The target is a bacterial toxin of the RelE/ParE family, part of a type II toxin-antitoxin system. Its site lies mainly along the C-terminal helices, where leucine, isoleucine, valine and phenylalanine side chains form a nonpolar surface. Every structure here is computed, and every outcome is inferred from those structures rather than measured.

Target sequence: MAYRIQFTRDGLKDAKALPRNVKNSLARELKAILARNPTSSSEALREPLAGWRTFHWGKYRVVFKLYDDLQIIAVAGIGKHSSHAIQDIYKRLEELAKTGRLAEKIVAALRGFSESEK

Starting minibinder, 91 residues: SEEFRRLRRRFMRRLMRRIGERKKKNPNVTVKDLMDIIKDVMKEFKGEMSEDAKKWLREMIKEILRIVKEAGDKDAEKLVEKLIEEFEELT

Folding the sequences together gives this model.
């Protein structure tokens, strides 16, 4: 069964900024290839972006995270290879990882908070 | 009071449910997302906020601020300071 493709807010913004013909062709390719074989059709990124993957399509790179338990592909960015756009996506993802870890720390602390309050 | 303890439990249960629902859409919940969720839950409980509930919520937000200051995340500090302002407007 094929994975469902979903977009983060920023990923959707990138997709909407593509020329219409490019967007339509990419959507077809994502459904035909990436959604069916996400691991074999993409490459894992290295530190500090471990856990993220790229799908290479012509001069474009689609940056996404794979959630196997939910069968979801979460597209977080789309950019041309060798451009400032792709580097901006990587920088954005590094910041998301940082704020996500901090949020998890906050949630963990709050779970115990009410038991100690006087 | 027992009423305050019930409110506290209901608030935390609502908060954790909202966080869990948000994670189903995208498991990466940011500090901004978390502050927005807390704000929304506080608004849902506005009509039930006794002075004890307000004091408890203030201490909860202080703990969040301590955590983000310890982490040295200035952007997160600004988000928590904004949550403090919104809390004061509700009360």
């Amino acid at each position: 069964m094929a994975y469902r493709i979903q977009f983060t807010r920023d990923g959707l913004k990138d997709a909407k900024a593509l020329p219409r013909n490019v967007k339509n062709s990419l959507a077809r390719e994502l459904k035909a290839i990436l959604a069916r074989n996400p691991t074999s059709s993409s490459e894992a990124l290295r530190e500090p972006l471990a856990g993220w993957r790229t799908f290479h399509w012509g001069k474009y790179r689609v940056v996404f995270k794979l959630y196997d338990d939910l069968q979801i592909i979460a597209v977080a960015g789309i950019g041309k290879h060798s451009s400032h756009a792709i580097q901006d996506i990587y920088k954005r993802l590094e910041e998301l990882a940082k704020t996500g870890r901090l949020a998890e720390k906050i949630v963990a602390a709050l779970r115990g908070f009410s038991e100690s309050e006087k | 009071s027992e009423e305050f303890r019930r409110l506290r439990r209901r608030f935390m249960r609502r908060l954790m449910r909202r966080i869990g629902e948000r994670k189903k859409k995208n498991p990466n919940v940011t500090v901004k997302d978390l502050m927005d969720i807390i704000k929304d839950v506080m608004k849902e409980f506005k009509g039930e906020m006794s002075e004890d509930a307000k004091k408890w919520l203030r201490e909860m937000i202080k703990e969040i601020l301590r955590i983000v200051k310890e982490a040295g995340d200035k952007d997160a500090e600004k988000l928590v300071e904004k949550l403090i302002e919104e809390f004061e407007e509700l009360t």

Three binder helices and their loops cover target Leu102, Ile106, Val107, Leu110 and Phe113. This design is the first lead.

## Mutant 1: positions 28 and 29

Two loop residues change: Asn28 to Val and Val29 to Ile. Asn28 hydrogen-bonds to the backbone of target Leu96, while Val29 grazes target Thr99, Gly100 and Ala103. The pair is likely an improvement and becomes the current lead. Val28 packs against target Trp52 and Leu96, binder Pro27 gains a backbone hydrogen bond to target Tyr67, and Ile29 still only grazes. Nonpolar packing probably repays the lost asparagine bond.

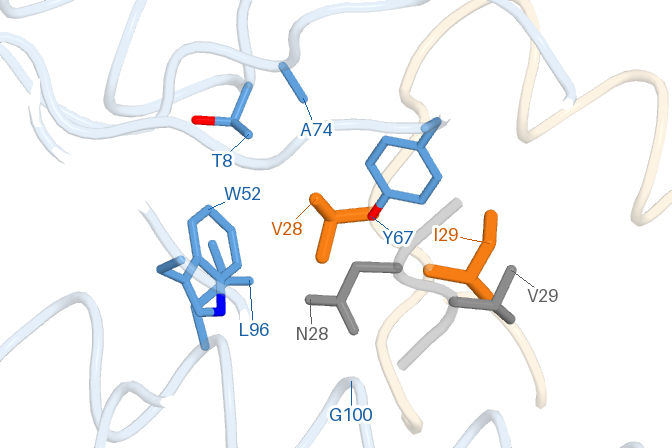
Asn28 to Val and Val29 to Ile (old side chains gray, new orange), with target Trp52, Tyr67 and Leu96 in blue. Throughout, dashed lines are the polar contacts of just the one model drawn; the text follows the consensus of the predictions, so the two can differ.

## Mutant 2: positions 28 and 29

Val28, resting on target Trp52 and Leu96, changes to Ile, and the lightly touching Ile29 to Ser. Once both are in the sequence, predicted affinity is much lower, and the lead stands. No reliable complex emerges, so contacts cannot say which mutation matters.

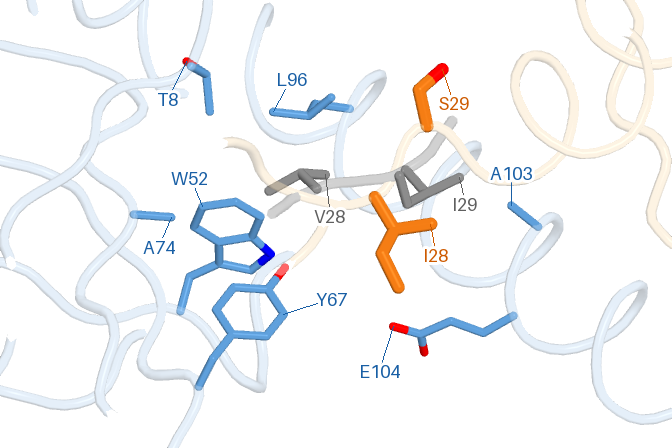
Val28 to Ile and Ile29 to Ser, laid onto the lead's pose near target Trp52, Leu96 and Ala103.

## Mutant 3: positions 8 and 59

Arg8 to Gln alters a contact with target Glu117, and Glu59 to Arg one with target Phe113. The predicted verdict is neutral, and neither is kept. Gln8 makes no stable contact, while Arg59 retains Phe113 and forms a salt bridge with Glu117. One partner for that glutamate may simply replace another.

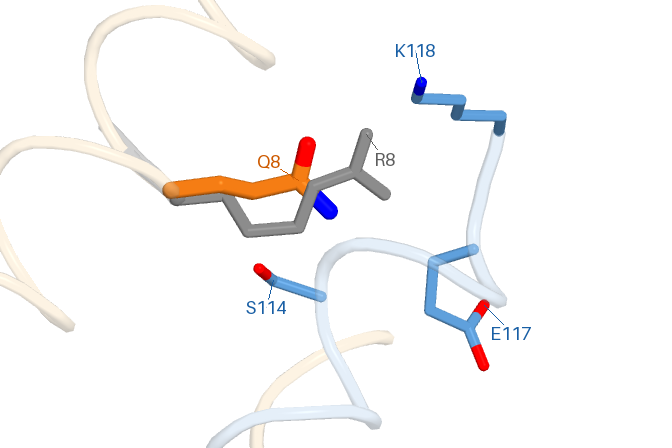
Arg8 to Gln beside target Ser114, Glu117 and Lys118.

## Mutant 4: positions 15 and 23

The first helix takes Leu15 to Ala and Lys23 to Arg. Leu15 skims target Leu110, and Lys23 skims target Gln6 and Leu70. Predicted binding moves upward, making this the current lead. Ala15 has no lasting contact, but Arg23 packs on Leu70 and forms a salt bridge with target Asp69. Arginine's longer reach is the likelier explanation.

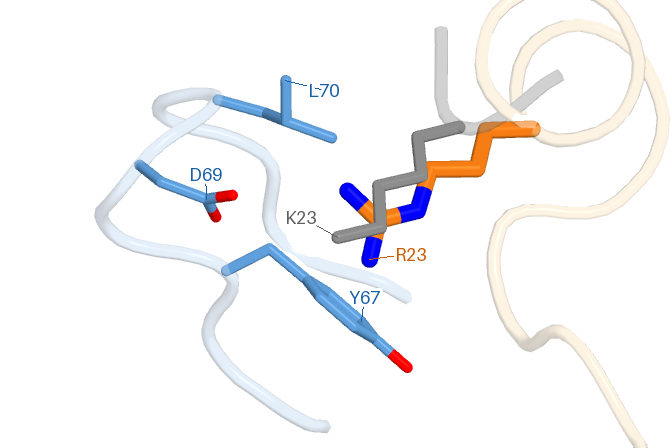
Lys23 to Arg with target Tyr67, Asp69 and Leu70.

## Mutant 5: positions 28 and 51

Val28, now against target Trp52, Tyr67 and Leu96, changes to Phe. Glu51, clear of the target, changes to Lys. The pair is likely a setback and is dropped. Phe28 reaches target Thr8 and Ala74 but loses Tyr67, while Lys51 stays clear. The ring may be too bulky to sit as valine does.

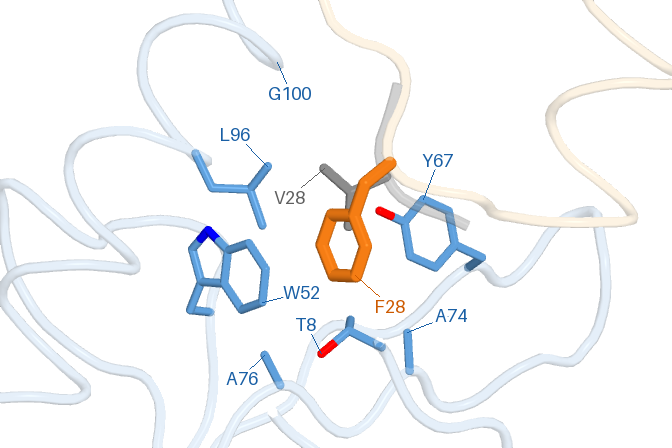
Val28 to Phe among target Thr8, Trp52, Tyr67, Ala74 and Leu96.

## Mutant 6: positions 31 and 76

The mutations are Val31 to Glu and Ala76 to Ser. In the second helix, Val31 hydrogen-bonds through its backbone to target Thr99 and packs on Thr99, Leu102, Ala103 and Ile106. Ala76 brushes Leu102. With these changes, expected affinity is far lower, and the lead holds. Glu31 bonds to the backbone of Leu102 and Ala103 but loses Thr99 and Ile106, and Ser76 changes little. Placing a charge among nonpolar groups is probably costly.

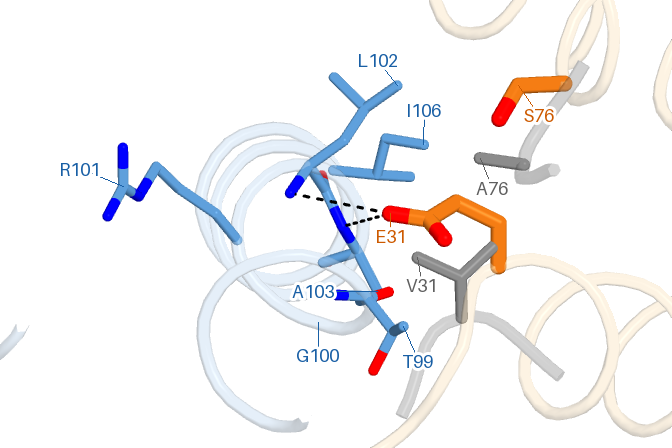
Val31 to Glu and Ala76 to Ser near target Thr99, Leu102, Ala103 and Ile106.

## Mutant 7: positions 27 and 59

Pro27, lying on target Ala74, changes to Leu. Glu59, which touches target Phe113 and pairs with Lys118, changes to Ile. The computed verdict is a large loss, so both are discarded. No dependable pose results. Proline's rigidity may shape the loop, though that is conjecture.

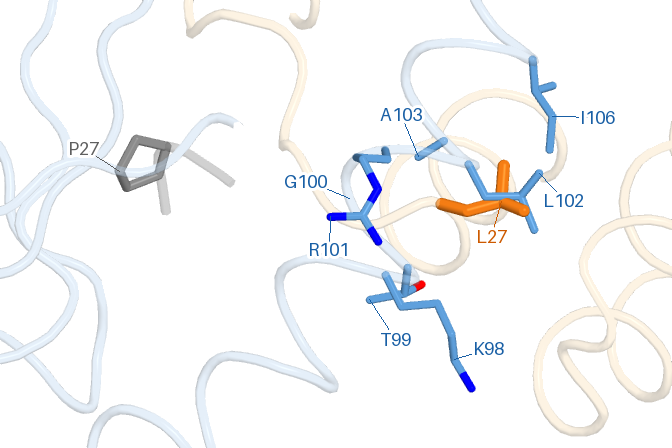
Pro27 to Leu, laid onto the lead's pose, with target Thr99, Leu102 and Ala103.

## Mutant 8: positions 23, 30, 60 and 73

This mutant combines Arg23 to Leu, Thr30 to Ser, Met60 to Phe and Asp73 to Thr. On the target, Arg23 holds Asp69 and Leu70, Thr30 meets Thr99, Met60 covers Leu110 and Phe113, and Asp73 touches Leu102. Predicted binding heads sharply downward, and the lead stays. The placement is too uncertain to single out a cause, although leucine cannot maintain a salt bridge.

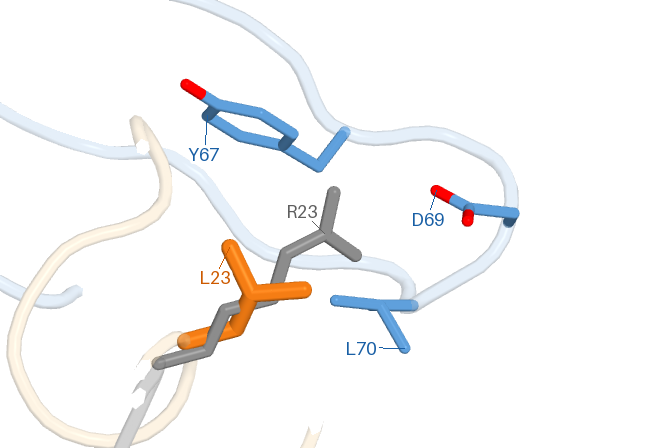
Arg23 to Leu, laid onto the lead's pose beside target Asp69 and Leu70.

## Mutant 9: positions 31, 59, 67 and 73

Val31 to Ile, Glu59 to Arg, Ile67 to Leu and Asp73 to Glu arrive together. The old residues meet target Thr99, Phe113, Ile106 and Leu102, respectively, among others. The set is likely a setback and is not adopted. Leu67 preserves its contacts and Glu73 gains a salt bridge with target Lys98. However, Ile31 loses Thr99 and Ile106, and Arg59 only skims Phe113. Loosening around Thr99 may outweigh the new bridge.

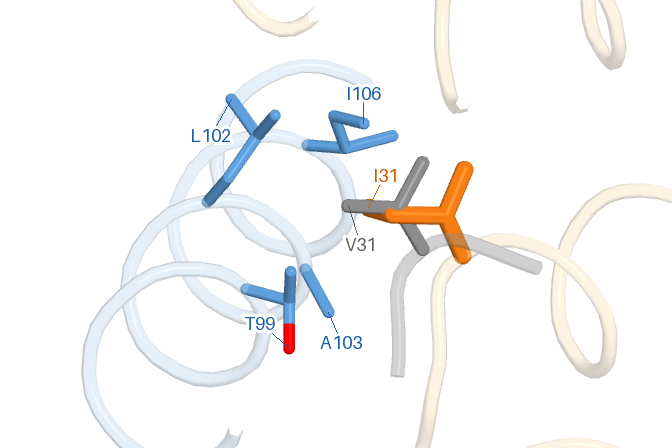
Val31 to Ile with target Thr99, Leu102, Ala103 and Ile106.

## Mutant 10: positions 31 and 56

Val31, bonded to target Thr99, changes to Phe, and Trp56, on target Phe113, to Leu. With both in place, predicted affinity is essentially unchanged, as is the lead. Phe31 keeps backbone bonding to Thr99 and packs on target Leu102 and Ile106, while Leu56 still reaches Phe113. Position 31 apparently accepts bulk if those contacts survive.

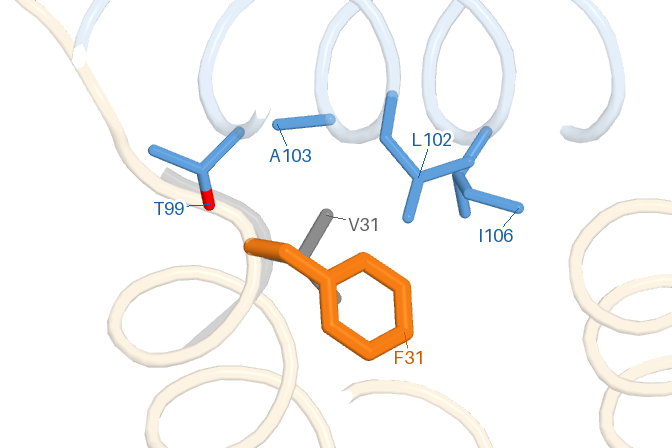
Val31 to Phe with target Thr99, Leu102 and Ile106.

## Mutant 11: positions 34 and 64

Next come Leu34 to Ala and Ile64 to Arg. Leu34 covers target Ala103, Ile106 and Val107, and Ile64 covers Ile106 and Leu110. The predicted verdict is a heavy loss, and neither is retained. Ala34 loses touch, while Arg64 shifts to target Ala109 and Phe113. Together they probably strip the nonpolar cover from Ile106.

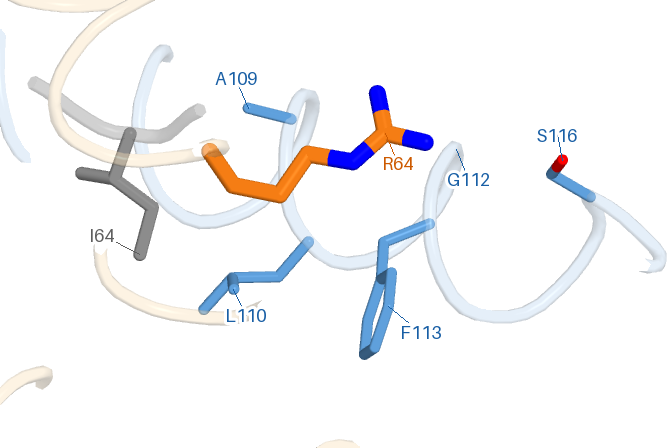
Ile64 to Arg near target Ala109, Leu110 and Phe113, with the old binder laid onto the new pose.

## Mutant 12: positions 30 and 34

Thr30, against target Thr99, changes to Gln, and Leu34, over target Ala103, Ile106 and Val107, to Phe. The modelled direction of binding is downward, so the lead remains. Gln30 hydrogen-bonds to Thr99, but binder Val31 stops packing there, and Phe34 trades Ala103 for target Leu110. The larger side chains may disturb a close fit.

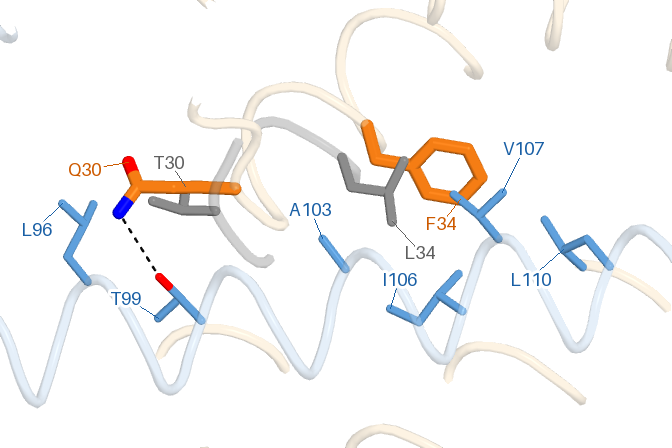
Leu34 to Phe and Thr30 to Gln with target Thr99, Ala103, Val107 and Leu110.

## Mutant 13: positions 16 and 28

Met16, on target Val107, changes to Gln, and Val28, on target Trp52, Tyr67 and Leu96, to Ile. The pair is likely a wash and is not carried forward. Gln16 only grazes the target, while Ile28 keeps valine's partners. This tolerance suggests that Ser29 was the larger problem in mutant 2.

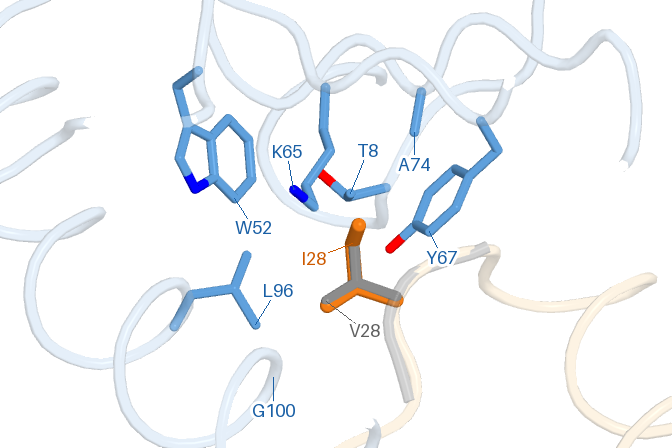
Val28 to Ile among target Trp52, Tyr67 and Leu96.

## Mutant 14: positions 23, 26, 29 and 59

The mutations are Arg23 to Ala, Asn26 to Met, Ile29 to Met and Glu59 to Lys. Arg23 and Glu59 form salt bridges with target Asp69 and Lys118, while the other two touch lightly. Once these are made, expected affinity is lower, and the lead is kept. Both bridges vanish and the methionines add no firm packing, which plausibly explains the decline.

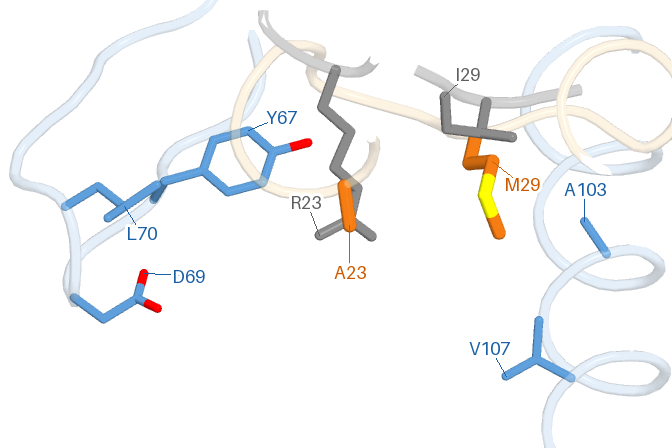
Ile29 to Met and Arg23 to Ala with target Asp69, Leu70, Ala103 and Val107.

## Mutant 15: positions 29, 59, 68 and 71

Ile29 to Glu, Glu59 to Gln, Val68 to Gln and Ala71 to Glu are combined. Ile29 skims target Ala103, Glu59 meets Phe113 and Lys118, and Val68 and Ala71 both pack on Leu102. The computed verdict is a severe loss, leaving the lead in place. No credible complex is found, perhaps because polar groups suit nonpolar Leu102 poorly.

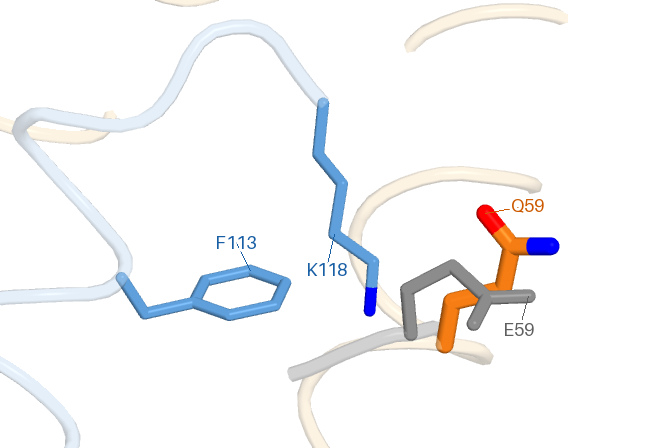
Glu59 to Gln, laid onto the lead's pose near target Phe113 and Lys118.

## Mutant 16: positions 15, 19, 63 and 73

This mutant carries Ala15 to Leu, Ile19 to Phe, Glu63 to Asp and Asp73 to His. Ala15 and Glu63 lack stable contacts, Ile19 brushes target Val107, and Asp73 touches target Leu102. Predicted binding moves upward, and this becomes the current lead. Phe19 packs on Val107, and His73 keeps Leu102 while adding target Lys98 and a hydrogen bond to Glu95. Leu15 and Asp63 merely graze. The two rings probably contribute most, though neither is tested alone.

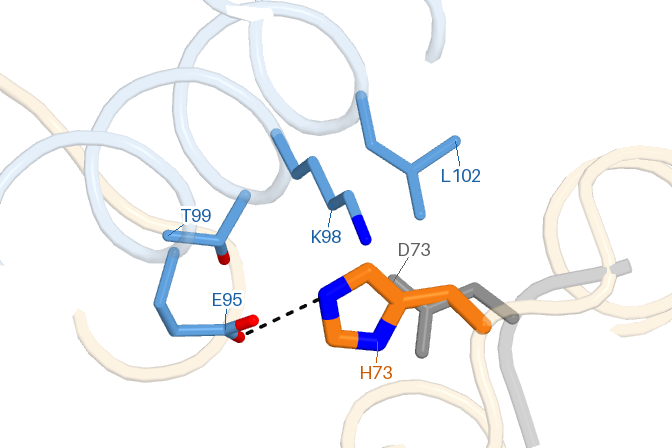
Asp73 to His with target Glu95, Lys98 and Leu102.

## What the target favors

Mutant 16 is the best design, predicted to bind far better than the start. It carries Phe19, Arg23, Val28, Ile29, Asp63 and His73, with Leu15 restored.

Final sequence: SEEFRRLRRRFMRRLMRRFGERRKKNPVITVKDLMDIIKDVMKEFKGEMSEDAKKWLREMIKDILRIVKEAGHKDAEKLVEKLIEEFEELT

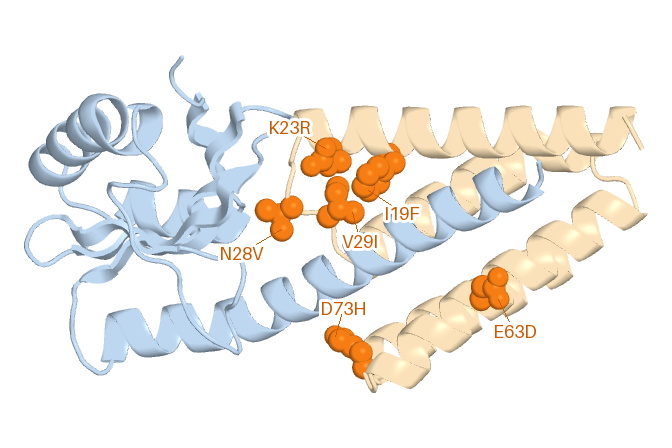
The final complex, with the target pale blue, the binder pale orange and side chains that differ from the start as orange spheres.

The predictions favor a continuous nonpolar cover over the target helix from Leu102 to Phe113, supplied mainly by binder Phe19, Val31, Leu34, Met60, Ile64, Ile67, Val68 and Ala71. Position 31 should keep its backbone bond to target Thr99. In the loop, they favor Pro27, Val or Ile at 28 against target Trp52, Tyr67 and Leu96, and Ile at 29. Polar contacts suit the rim, with Arg23 facing target Asp69 and His73 facing Glu95.

Although mutations were always made in combination, the predictions argue against charge at binder positions 31 and 64, polar residues at 29, 68 and 71, Phe at 28, resizing Leu34 and removing Arg23.